# A nanobody against a mycobacterial chagasin-domain protein

The site on this target, a proteinase inhibitor I42 chagasin domain-containing protein from Mycobacteriaceae, posed a mixed chemical problem. Its loops presented prolines, glycines and a tryptophan among small polar residues, with a polar stretch of strand alongside. A binder had to cover the nonpolar rings without leaving nearby hydrogen-bonding groups unsatisfied.

Target sequence: MNRRMLIAVIATALVLPGCSHTGPPPRQTVTVAVSYDDLLTHKTVTRQASLRVGDALTVSLGANPSTGYQWDSQAQISNGAVLTQTGHRTVAPDDGRPGASGSQEWTFEAMAPGTAAITTSYGQPWPGGQKQAWTFTAQVTVG

Starting nanobody: EVQLVESGGGVVQPGGSLRLSCVASRITVGYTAMAWYRQTPGNQRDWLATITPRGHTVYADSVKGRFTVSRDNAKNTVYLQMNSLRPEDTALYYCRDYADQYWGQGTLVTVSS

Predicted structure:
């Protein structure tokens, strides 16, 4: 399935001189990251994030897939009207060494004011594999 | 976009063998776990085997000892060697990339006399 290309629209924001700058703030990408070493120590991690409507959120979690462990690529979102997942990718270790840790990245877009929780679990995805070895939660407020 | 292309299916008699291939594009096999599944009409897909980046393999009880999963990283390909085939092995066979939950389009295996 082809990913639809977003048409880049060049928008020129006009700023009125002599007054406070009151234009809408630029859309932001907020990043929440938890390293692999932190997850080895703290197997259940909760983070907070504050967004405004139209902002993106990137979540980056350390991962070592060498023995088949991974975070669920489709995160659970408690309120899909507020926040929606827009992507996920696996990031290999920089040098590609076998057994080295990398990360997984999810992207989300804030759709409406409110709160939503993002959850994902780290385990082996096949039947009979180890489940929920680690858990991650992001508690997101959208203003 | 990621594509997984299965091949090697066909018609074989009971007791026969087939080797299935799954060629991947736009992902690297060997970075995350890959798996084989099969599906008969009207049923959910059944897990058969998984291979991890380190080469560890795990099998469903129904195929253990008869099926072998393997990988060739240079060819970006995962294989399923199927021996001692039985009529109940008749199905559409899929490979799966667990990293981004992609499926192939399937290759048909028919085991009949």
């Amino acid at each position: 399935m082809n990913r639809r290309m977003l048409i880049a629209v060049i928008a020129t924001a006009l700023v009125l001189p002599g007054c406070s700058h009151t234009g809408p703030p630029p859309r932001q990408t907020v990043t929440v990251a938890v390293s692999y070493d932190d997850l080895l120590t703290h197997k259940t991690v909760t983070r907070q994030a504050s967004l405004r409507v139209g902002d993106a959120l990137t979540v980056s979690l350390g991962a070592n897939p060498s023995t088949g462990y991974q975070w669920d690529s489709q995160a659970q979102i408690s309120n899909g009207a507020v926040l929606t997942q827009t992507g996920h990718r696996t990031v290999a270790p920089d040098d590609g060494r076998p057994g080295a840790s990398g990360s997984q990245e999810w992207t989300f877009e804030a759709m409406a004011p409110g709160t939503a929780a993002i959850t994902t679990s780290y385990g082996q995805p096949w039947p009979g594999g180890q489940k929920q070895a680690w858990t991650f939660t992001a508690q997101v407020t959208v203003g | 976009e990621v594509q997984l292309v299965e091949s090697g299916g066909g018609v074989v008699q009971p007791g026969g063998s087939l080797r299935l291939s799954c060629v991947a594009s736009r992902i690297t096999v060997g970075y995350t776990a890959m798996a084989w599944y099969r599906q008969t009409p009207g049923n959910q897909r059944d897990w058969l085997a998984t291979i991890t980046p380190r080469g560890h393999t795990v099998y469903a009880d129904s195929v253990k000892g008869r099926f072998t999963v393997s990988r060739d990283n240079a060819k970006n390909t995962v294989y399923l060697q199927m021996n001692s085939l039985r009529p109940e092995d008749t199905a559409l066979y899929y490979c799966r990339d667990y990293a981004d939950q992609y499926w192939g389009q399937g290759t048909l295996v028919t085991v009949s006399s």

Every structure and binding effect described here was computed, and none was measured. Numbering runs sequentially along each chain, without an antibody scheme, and all substitutions were in the binder.

At the start, the binder's W47, T50, T52, V58 and Y98 surrounded the target's W126. CDR2 followed the target loop from P65 to G68, and Y31 in CDR1 rested on the target's A92. In CDR3, Y98, D100 and Q101 hydrogen-bonded to the target's Q70, H88 and S73, respectively.

## CDR3 and CDR2 beside the target's strand and loops

The first variant, A to G at position 99 in CDR3, came out ahead in the prediction. The alanine had only grazed the target's Q70, S73, H88 and T90, and glycine kept all these light contacts except S73. The binder's Q101 lost its hydrogen bond to S73, while D100 now bonded to the side chain and backbone of the target's T90. Glycine may have let the loop settle differently against the strand, and it was carried forward.

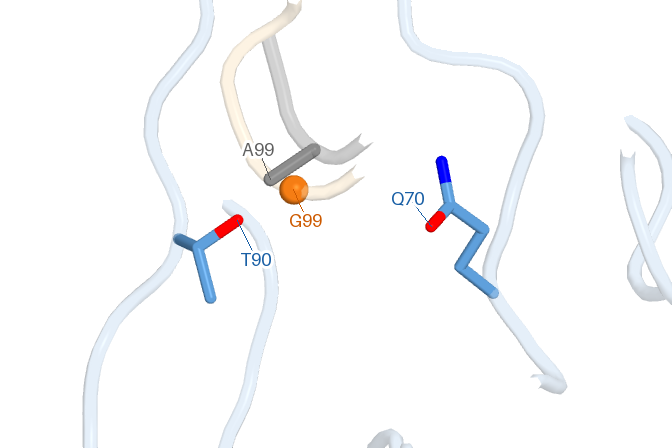
A to G at position 99 near the target's Q70 and T90, with the old side chain gray, the new one orange and target residues blue. Here and below, any dashes link polar atoms that lie close in one sampled model; only those that persist from model to model count as bonds in the text.

Pairing R to Y at position 54 in CDR2 with D to L at position 100 in CDR3 made binding far less likely, by the model. The arginine had lain against the target's S66, joined to it backbone to backbone, and the aspartate had bonded to T90. No reliable pose emerged. Leucine could not have replaced the aspartate's hydrogen bonds, but its effect was not separated from the tyrosine's.

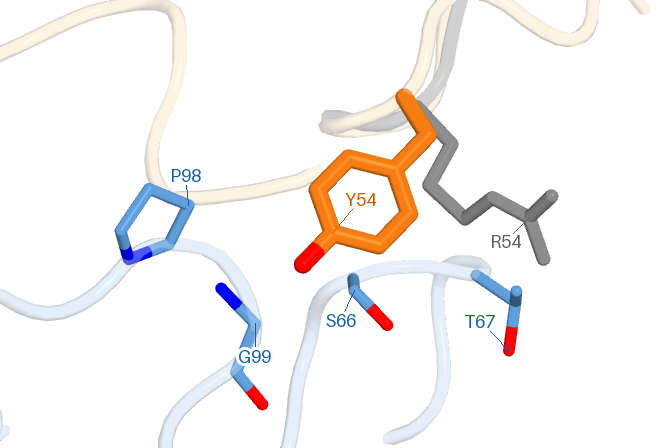
R to Y at position 54, laid onto the earlier design's pose, with the target's S66, T67, P98 and G99.

## CDR1 and its partners around the target's P65

A variant with Y to T at position 31, T to N at position 32 and T to R at position 50 fell far behind in the prediction. In CDR1, Y31 had covered the target's P65, T90, A92 and P93 and bonded to the backbone of V91, while T32 had met P65. T50 in CDR2 had supported the target's W126. The model could not place this variant with confidence, perhaps because it both removed a broad ring and crowded the tryptophan with a long, charged side chain.

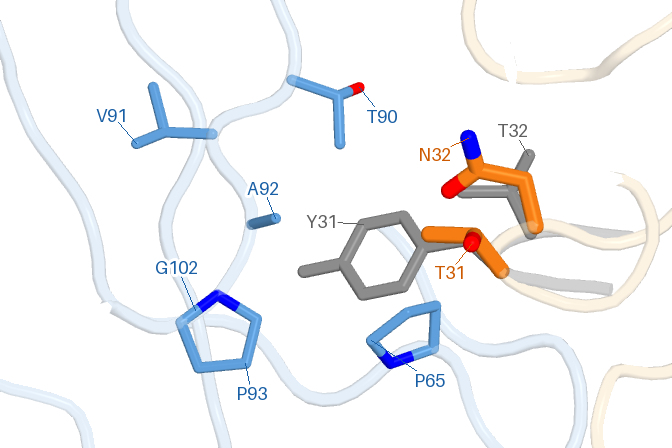
Y to T at position 31 and T to N at position 32, laid onto the earlier design's pose, with target residues including P65, T90, A92 and P93.

Next came Y to K at position 31, A to P at position 33 and Y to W at position 98, which left the nanobody much less likely to bind in the model. A33 in CDR1 had only brushed the target's G68 and W126, but Y98 in CDR3 had lain against P125 and W126 and bonded to Q70 through its backbone. The pose became uncertain. Changing both tyrosines and restricting the CDR1 backbone at once left several possible causes.

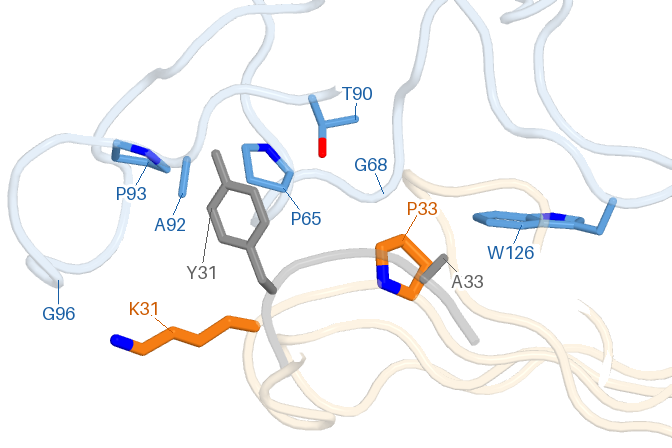
Y to K at position 31 and A to P at position 33, with target residues including P65, G68, A92 and W126.

With T to S at position 32, Y to V at position 98 and D to P at position 100, the prediction was again far behind, and no dependable complex formed. Valine offered less surface than tyrosine to the target's P125 and W126, proline lacked the polar groups that had engaged T90, and serine trimmed the side chain beside P65. Any of these could have contributed.

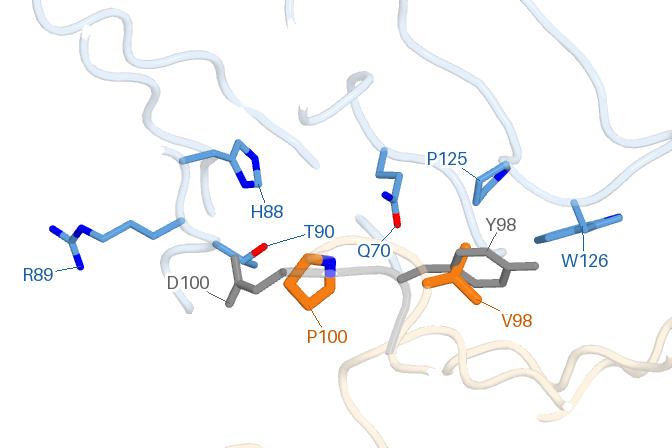
Y to V at position 98 and D to P at position 100, laid onto the earlier design's pose, with target residues including Q70, T90, P125 and W126.

The model also rated G to R at position 30, T to Y at position 32 and D to G at position 100 as much less likely to bind. G30 in CDR1 had made no lasting contact, whereas T32 and D100 had met the target's P65 and T90, respectively. Without a trustworthy pose, added bulk in CDR1 could not be distinguished from loss of the aspartate.

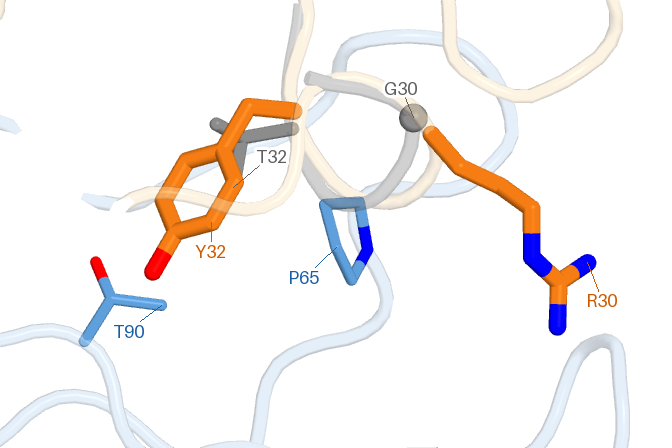
T to Y at position 32 and G to R at position 30, laid onto the earlier design's pose, with the target's P65 and T90.

Combining T to Y at position 32 with T to N at position 52 put the design well behind in the prediction, again with no settled pose. T52 in CDR2 had fitted against the target's T67, G68 and W126. The more polar, differently shaped asparagine may have suited that spot poorly, although it was not tested apart from the tyrosine.

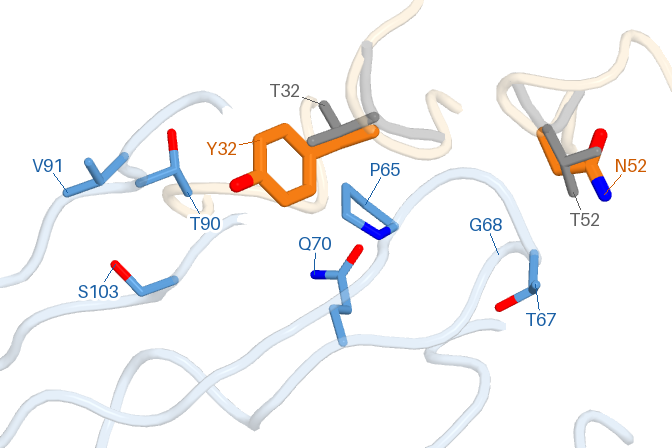
T to Y at position 32 and T to N at position 52, with target residues including P65, T67, G68 and T90.

## The rim at the target's S73

Q to M at position 101 in CDR3 was less likely to bind, by the model. Glutamine and methionine both skimmed the target's Q70 and S73, so the contacts did not explain the decline, though an amide plausibly suited these polar neighbours better. The best design so far still carried only the glycine at position 99.

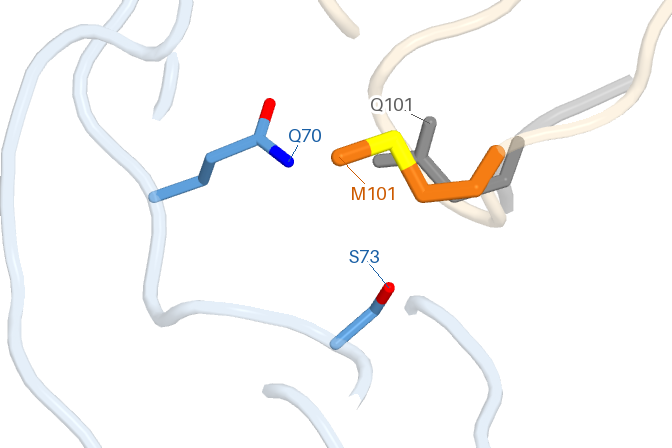
Q to M at position 101, with the target's Q70 and S73.

## The surface around the target's W126

A to I at position 33, together with R to G at position 54, came out ahead in the prediction. Where alanine had scarcely reached the target, isoleucine pressed against P65, G68, Q70, P125 and W126. Glycine gave up the arginine's packing but kept the backbone bond to the target's S66. The binder's T52 gained a bond to the S66 backbone and its H56 met T67, while Y31 lost its contacts with P65, V91 and P93. Filling the space between the target's loops was a plausible reason for the gain, but neither substitution was isolated. Both were kept.

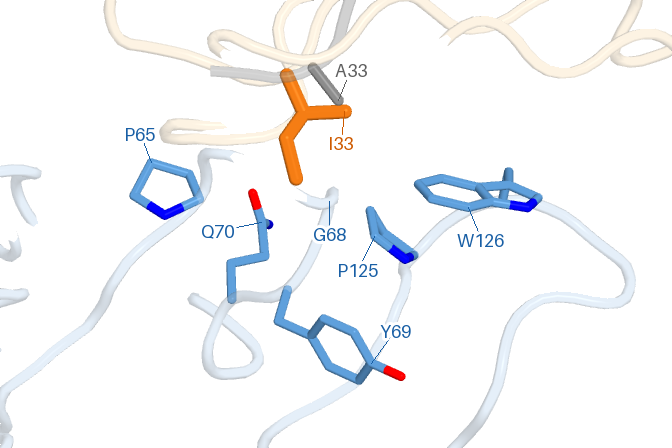
A to I at position 33, with the target's P65, G68, Y69, Q70, P125 and W126.

V to F at position 58 in CDR2 and D to N at position 100 left the prediction about level with the new best design so far. Phenylalanine leaned on the target's W126, as valine had. The aspartate, by then bonded to the target's H88, gave way to an asparagine that just grazed T90, and the binder's I33 also reached Y69. These shifts may have offset one another, and the variant was not kept.

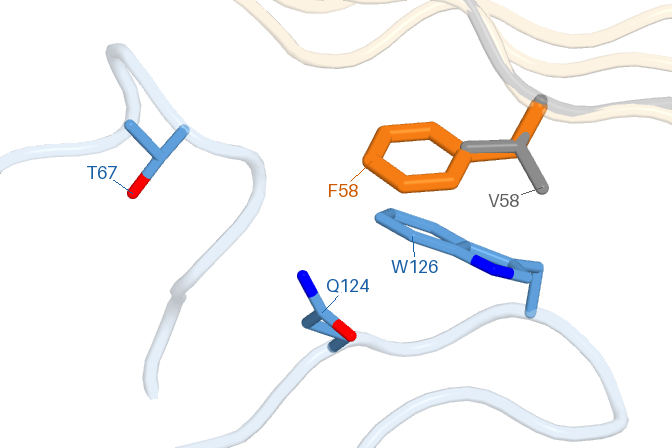
V to F at position 58, with the target's T67, Q124 and W126.

After I to W at position 33 and G to P at position 54, the nanobody was far less likely to bind in the model, which found no convincing pose. Tryptophan may have overfilled the space that isoleucine occupied between the target's P65 and W126. Proline, with its restricted backbone and no amide hydrogen, could equally have disrupted the bond to S66.

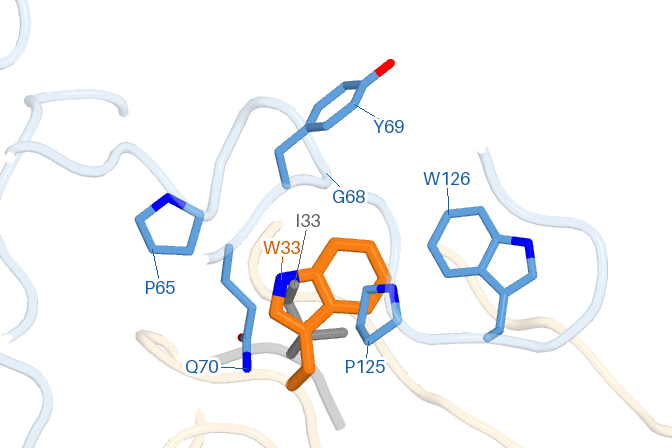
I to W at position 33, with the target's P65, G68, Y69, Q70, P125 and W126.

On its own, V to F at position 58 made no real difference to the prediction. Both side chains rested on the target's W126, suggesting that there was room for a ring but no particular reward for it.

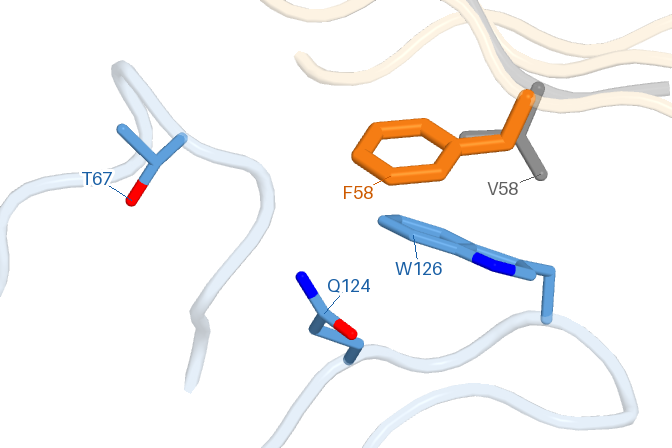
V to F at position 58, with the target's T67, Q124 and W126.

H to K at position 56 in CDR2 was about as likely to bind as the best design so far, by the model. Histidine had sat against the target's T67, while lysine made only glancing contact with T67, Q124 and W126. The histidine's packing appeared to contribute little.

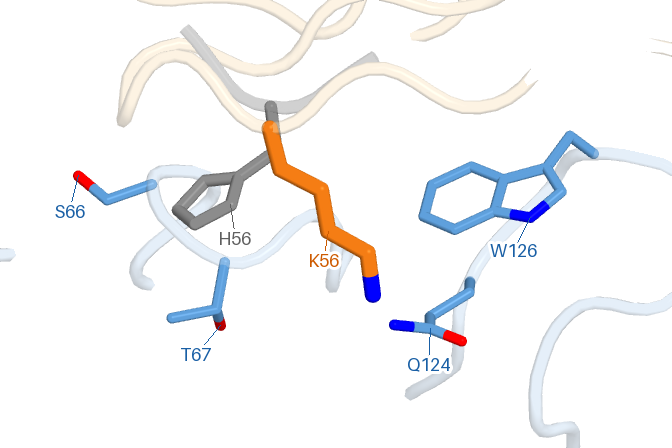
H to K at position 56, with the target's S66, T67, Q124 and W126.

Putting H to K at position 56 and V to F at position 58 together also ended roughly even in the prediction. Phenylalanine stayed on the target's W126, and lysine held no persistent contact. None of these variants at positions 56 and 58 was carried forward.

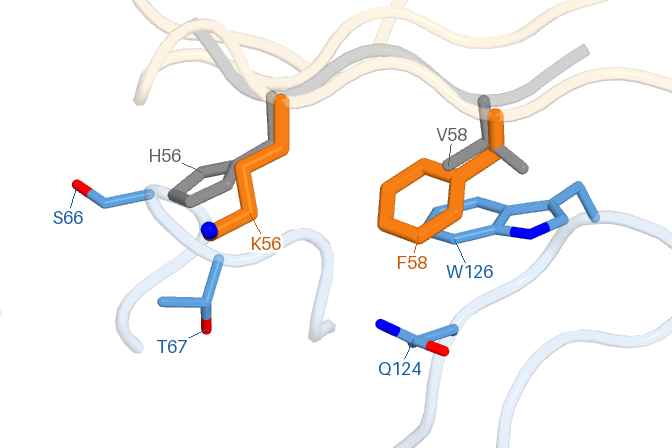
V to F at position 58 and H to K at position 56, with the target's S66, T67, Q124 and W126.

## The target's T90 strand and W126 loop

For T to Y at position 32 with V to F at position 58, the prediction was essentially unchanged. T32 no longer had a stable contact in the best design so far, whereas tyrosine reached the target's T90. Phenylalanine again met W126, and the binder's D100 traded its bond to H88 for one to the T90 backbone. The variant was set aside, but it showed that Y32 could be accommodated, at least in a design containing I33 and G54.

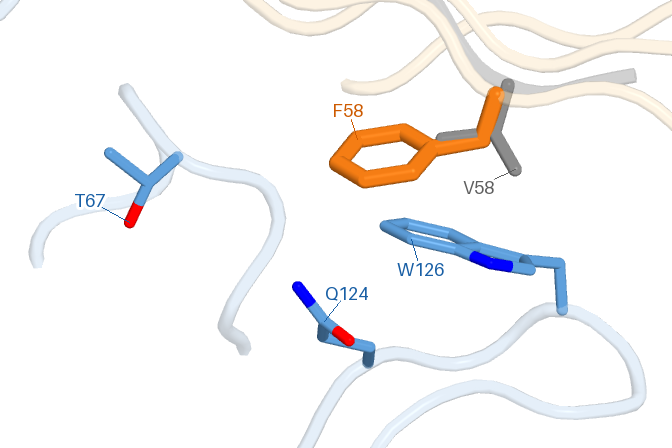
V to F at position 58, with the target's T67, Q124 and W126.

Joining T to Y at position 32, V to F at position 58 and D to N at position 100 gave a design more likely to bind, by the model. Tyrosine lay on the target's T90 and phenylalanine on W126, while asparagine lost the aspartate's bond to H88 and touched T90 lightly. The binder's G99 gained a backbone hydrogen bond to T90, its Q101 settled against S73, and its I33 reached Y69. Neither Y32 nor N100 had helped when paired with F58 alone, so they appeared to work together, possibly by seating CDR3 against the strand. Whether F58 was needed remained untested. All three were carried forward.

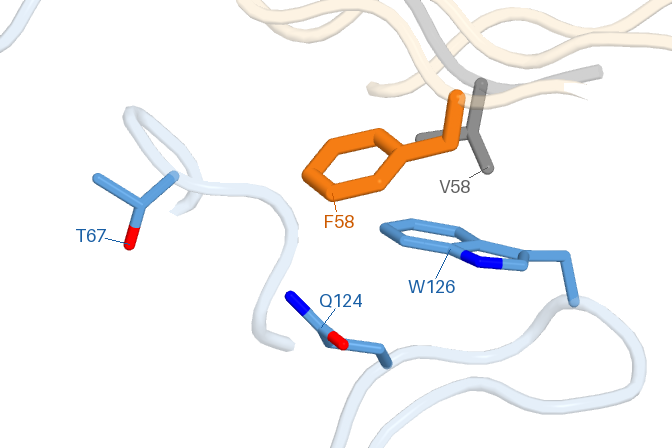
V to F at position 58, with the target's T67, Q124 and W126.

From that design, Y to R at position 32, T to G at position 50 and F to K at position 58 dropped far behind in the prediction. Arginine still met the target's T90 and lysine still met W126, but glycine lost the threonine's contact with that tryptophan. The binder's T52 lost its hold on S66 and T67, and Y31 lost a bond it had made to the target's G96 backbone, although G99 gained one to H88. A loosened fit around W126 and along CDR2 was a reasonable explanation, with no single substitution shown responsible.

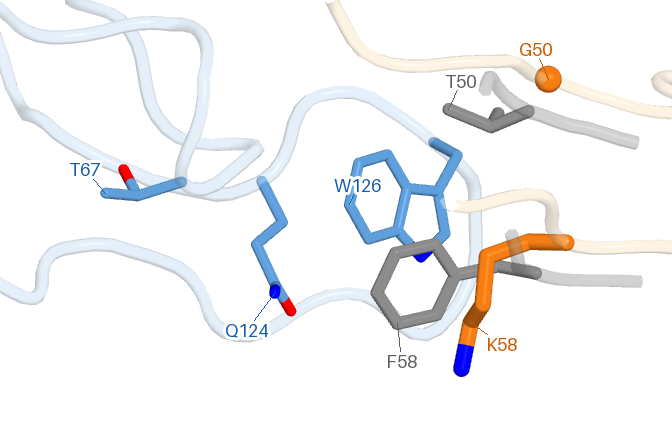
F to K at position 58 and T to G at position 50, with the target's T67, Q124 and W126.

N to T at position 100 came out behind in the prediction. The asparagine's light touch on the target's T90 disappeared, as did the packing of the binder's Q101 against S73. Threonine branches close to the backbone and may have altered the shape of CDR3, so asparagine stayed.

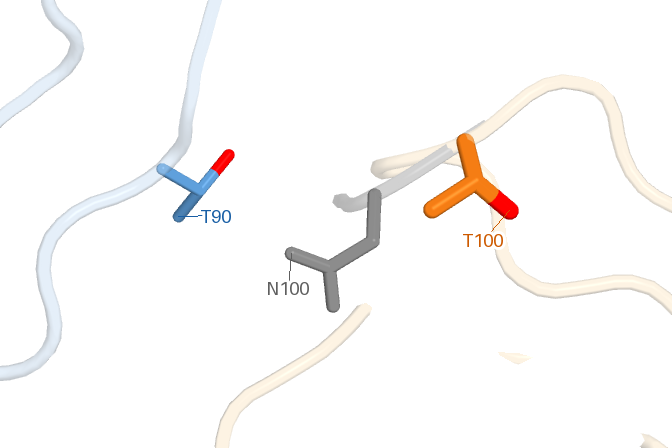
N to T at position 100, with the target's T90.

## What the site favored

The best design overall carried Y32, I33, G54, F58, G99 and N100. It was far more likely to bind than the starting nanobody, by the model, and its interface was predicted with confidence.

Final nanobody: EVQLVESGGGVVQPGGSLRLSCVASRITVGYYIMAWYRQTPGNQRDWLATITPGGHTFYADSVKGRFTVSRDNAKNTVYLQMNSLRPEDTALYYCRDYGNQYWGQGTLVTVSS

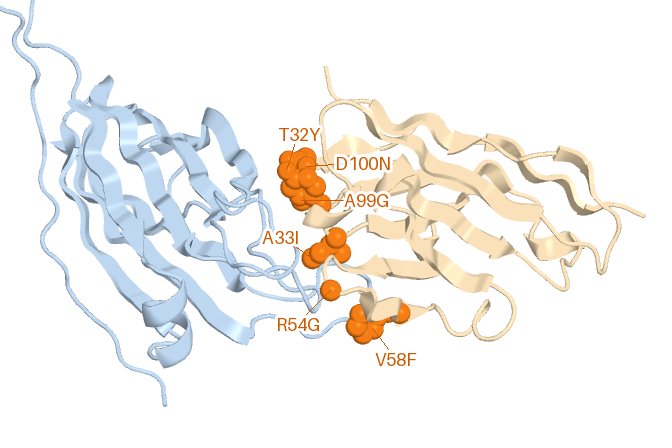
The whole final complex, with the target pale blue, the binder pale orange and side chains that differ from the start as orange spheres.

The predictions favored a close, largely nonpolar enclosure of the target's W126, formed by the binder's I33, W47, T50, F58 and Y98. A medium-sized aliphatic side chain suited position 33, bridging to the target's P65 loop, while valine and phenylalanine served about equally at position 58. Along that loop, the favored CDR2 had compact residues, T52, P53 and G54, with hydrogen bonds to the S66 backbone. Position 56 accepted histidine or lysine.

At the target's strand, the model preferred glycine at binder position 99, whose backbone bonded to T90, and the pairing of Y32 with N100. Glutamine was preferred at position 101, where it ended up against S73 and bonded to H88. The binder's Y31 contacted and hydrogen-bonded to the target's G96.

The clearest substitutions to avoid were methionine at position 101 and threonine at position 100, each predicted to be worse on its own. Replacing Y31, T50, T52 or Y98, or introducing proline or tryptophan at position 33, tyrosine or proline at position 54, or leucine, proline or glycine at position 100, always accompanied a large predicted loss. Those substitutions were tested only in combinations, so the evidence against each one was weaker.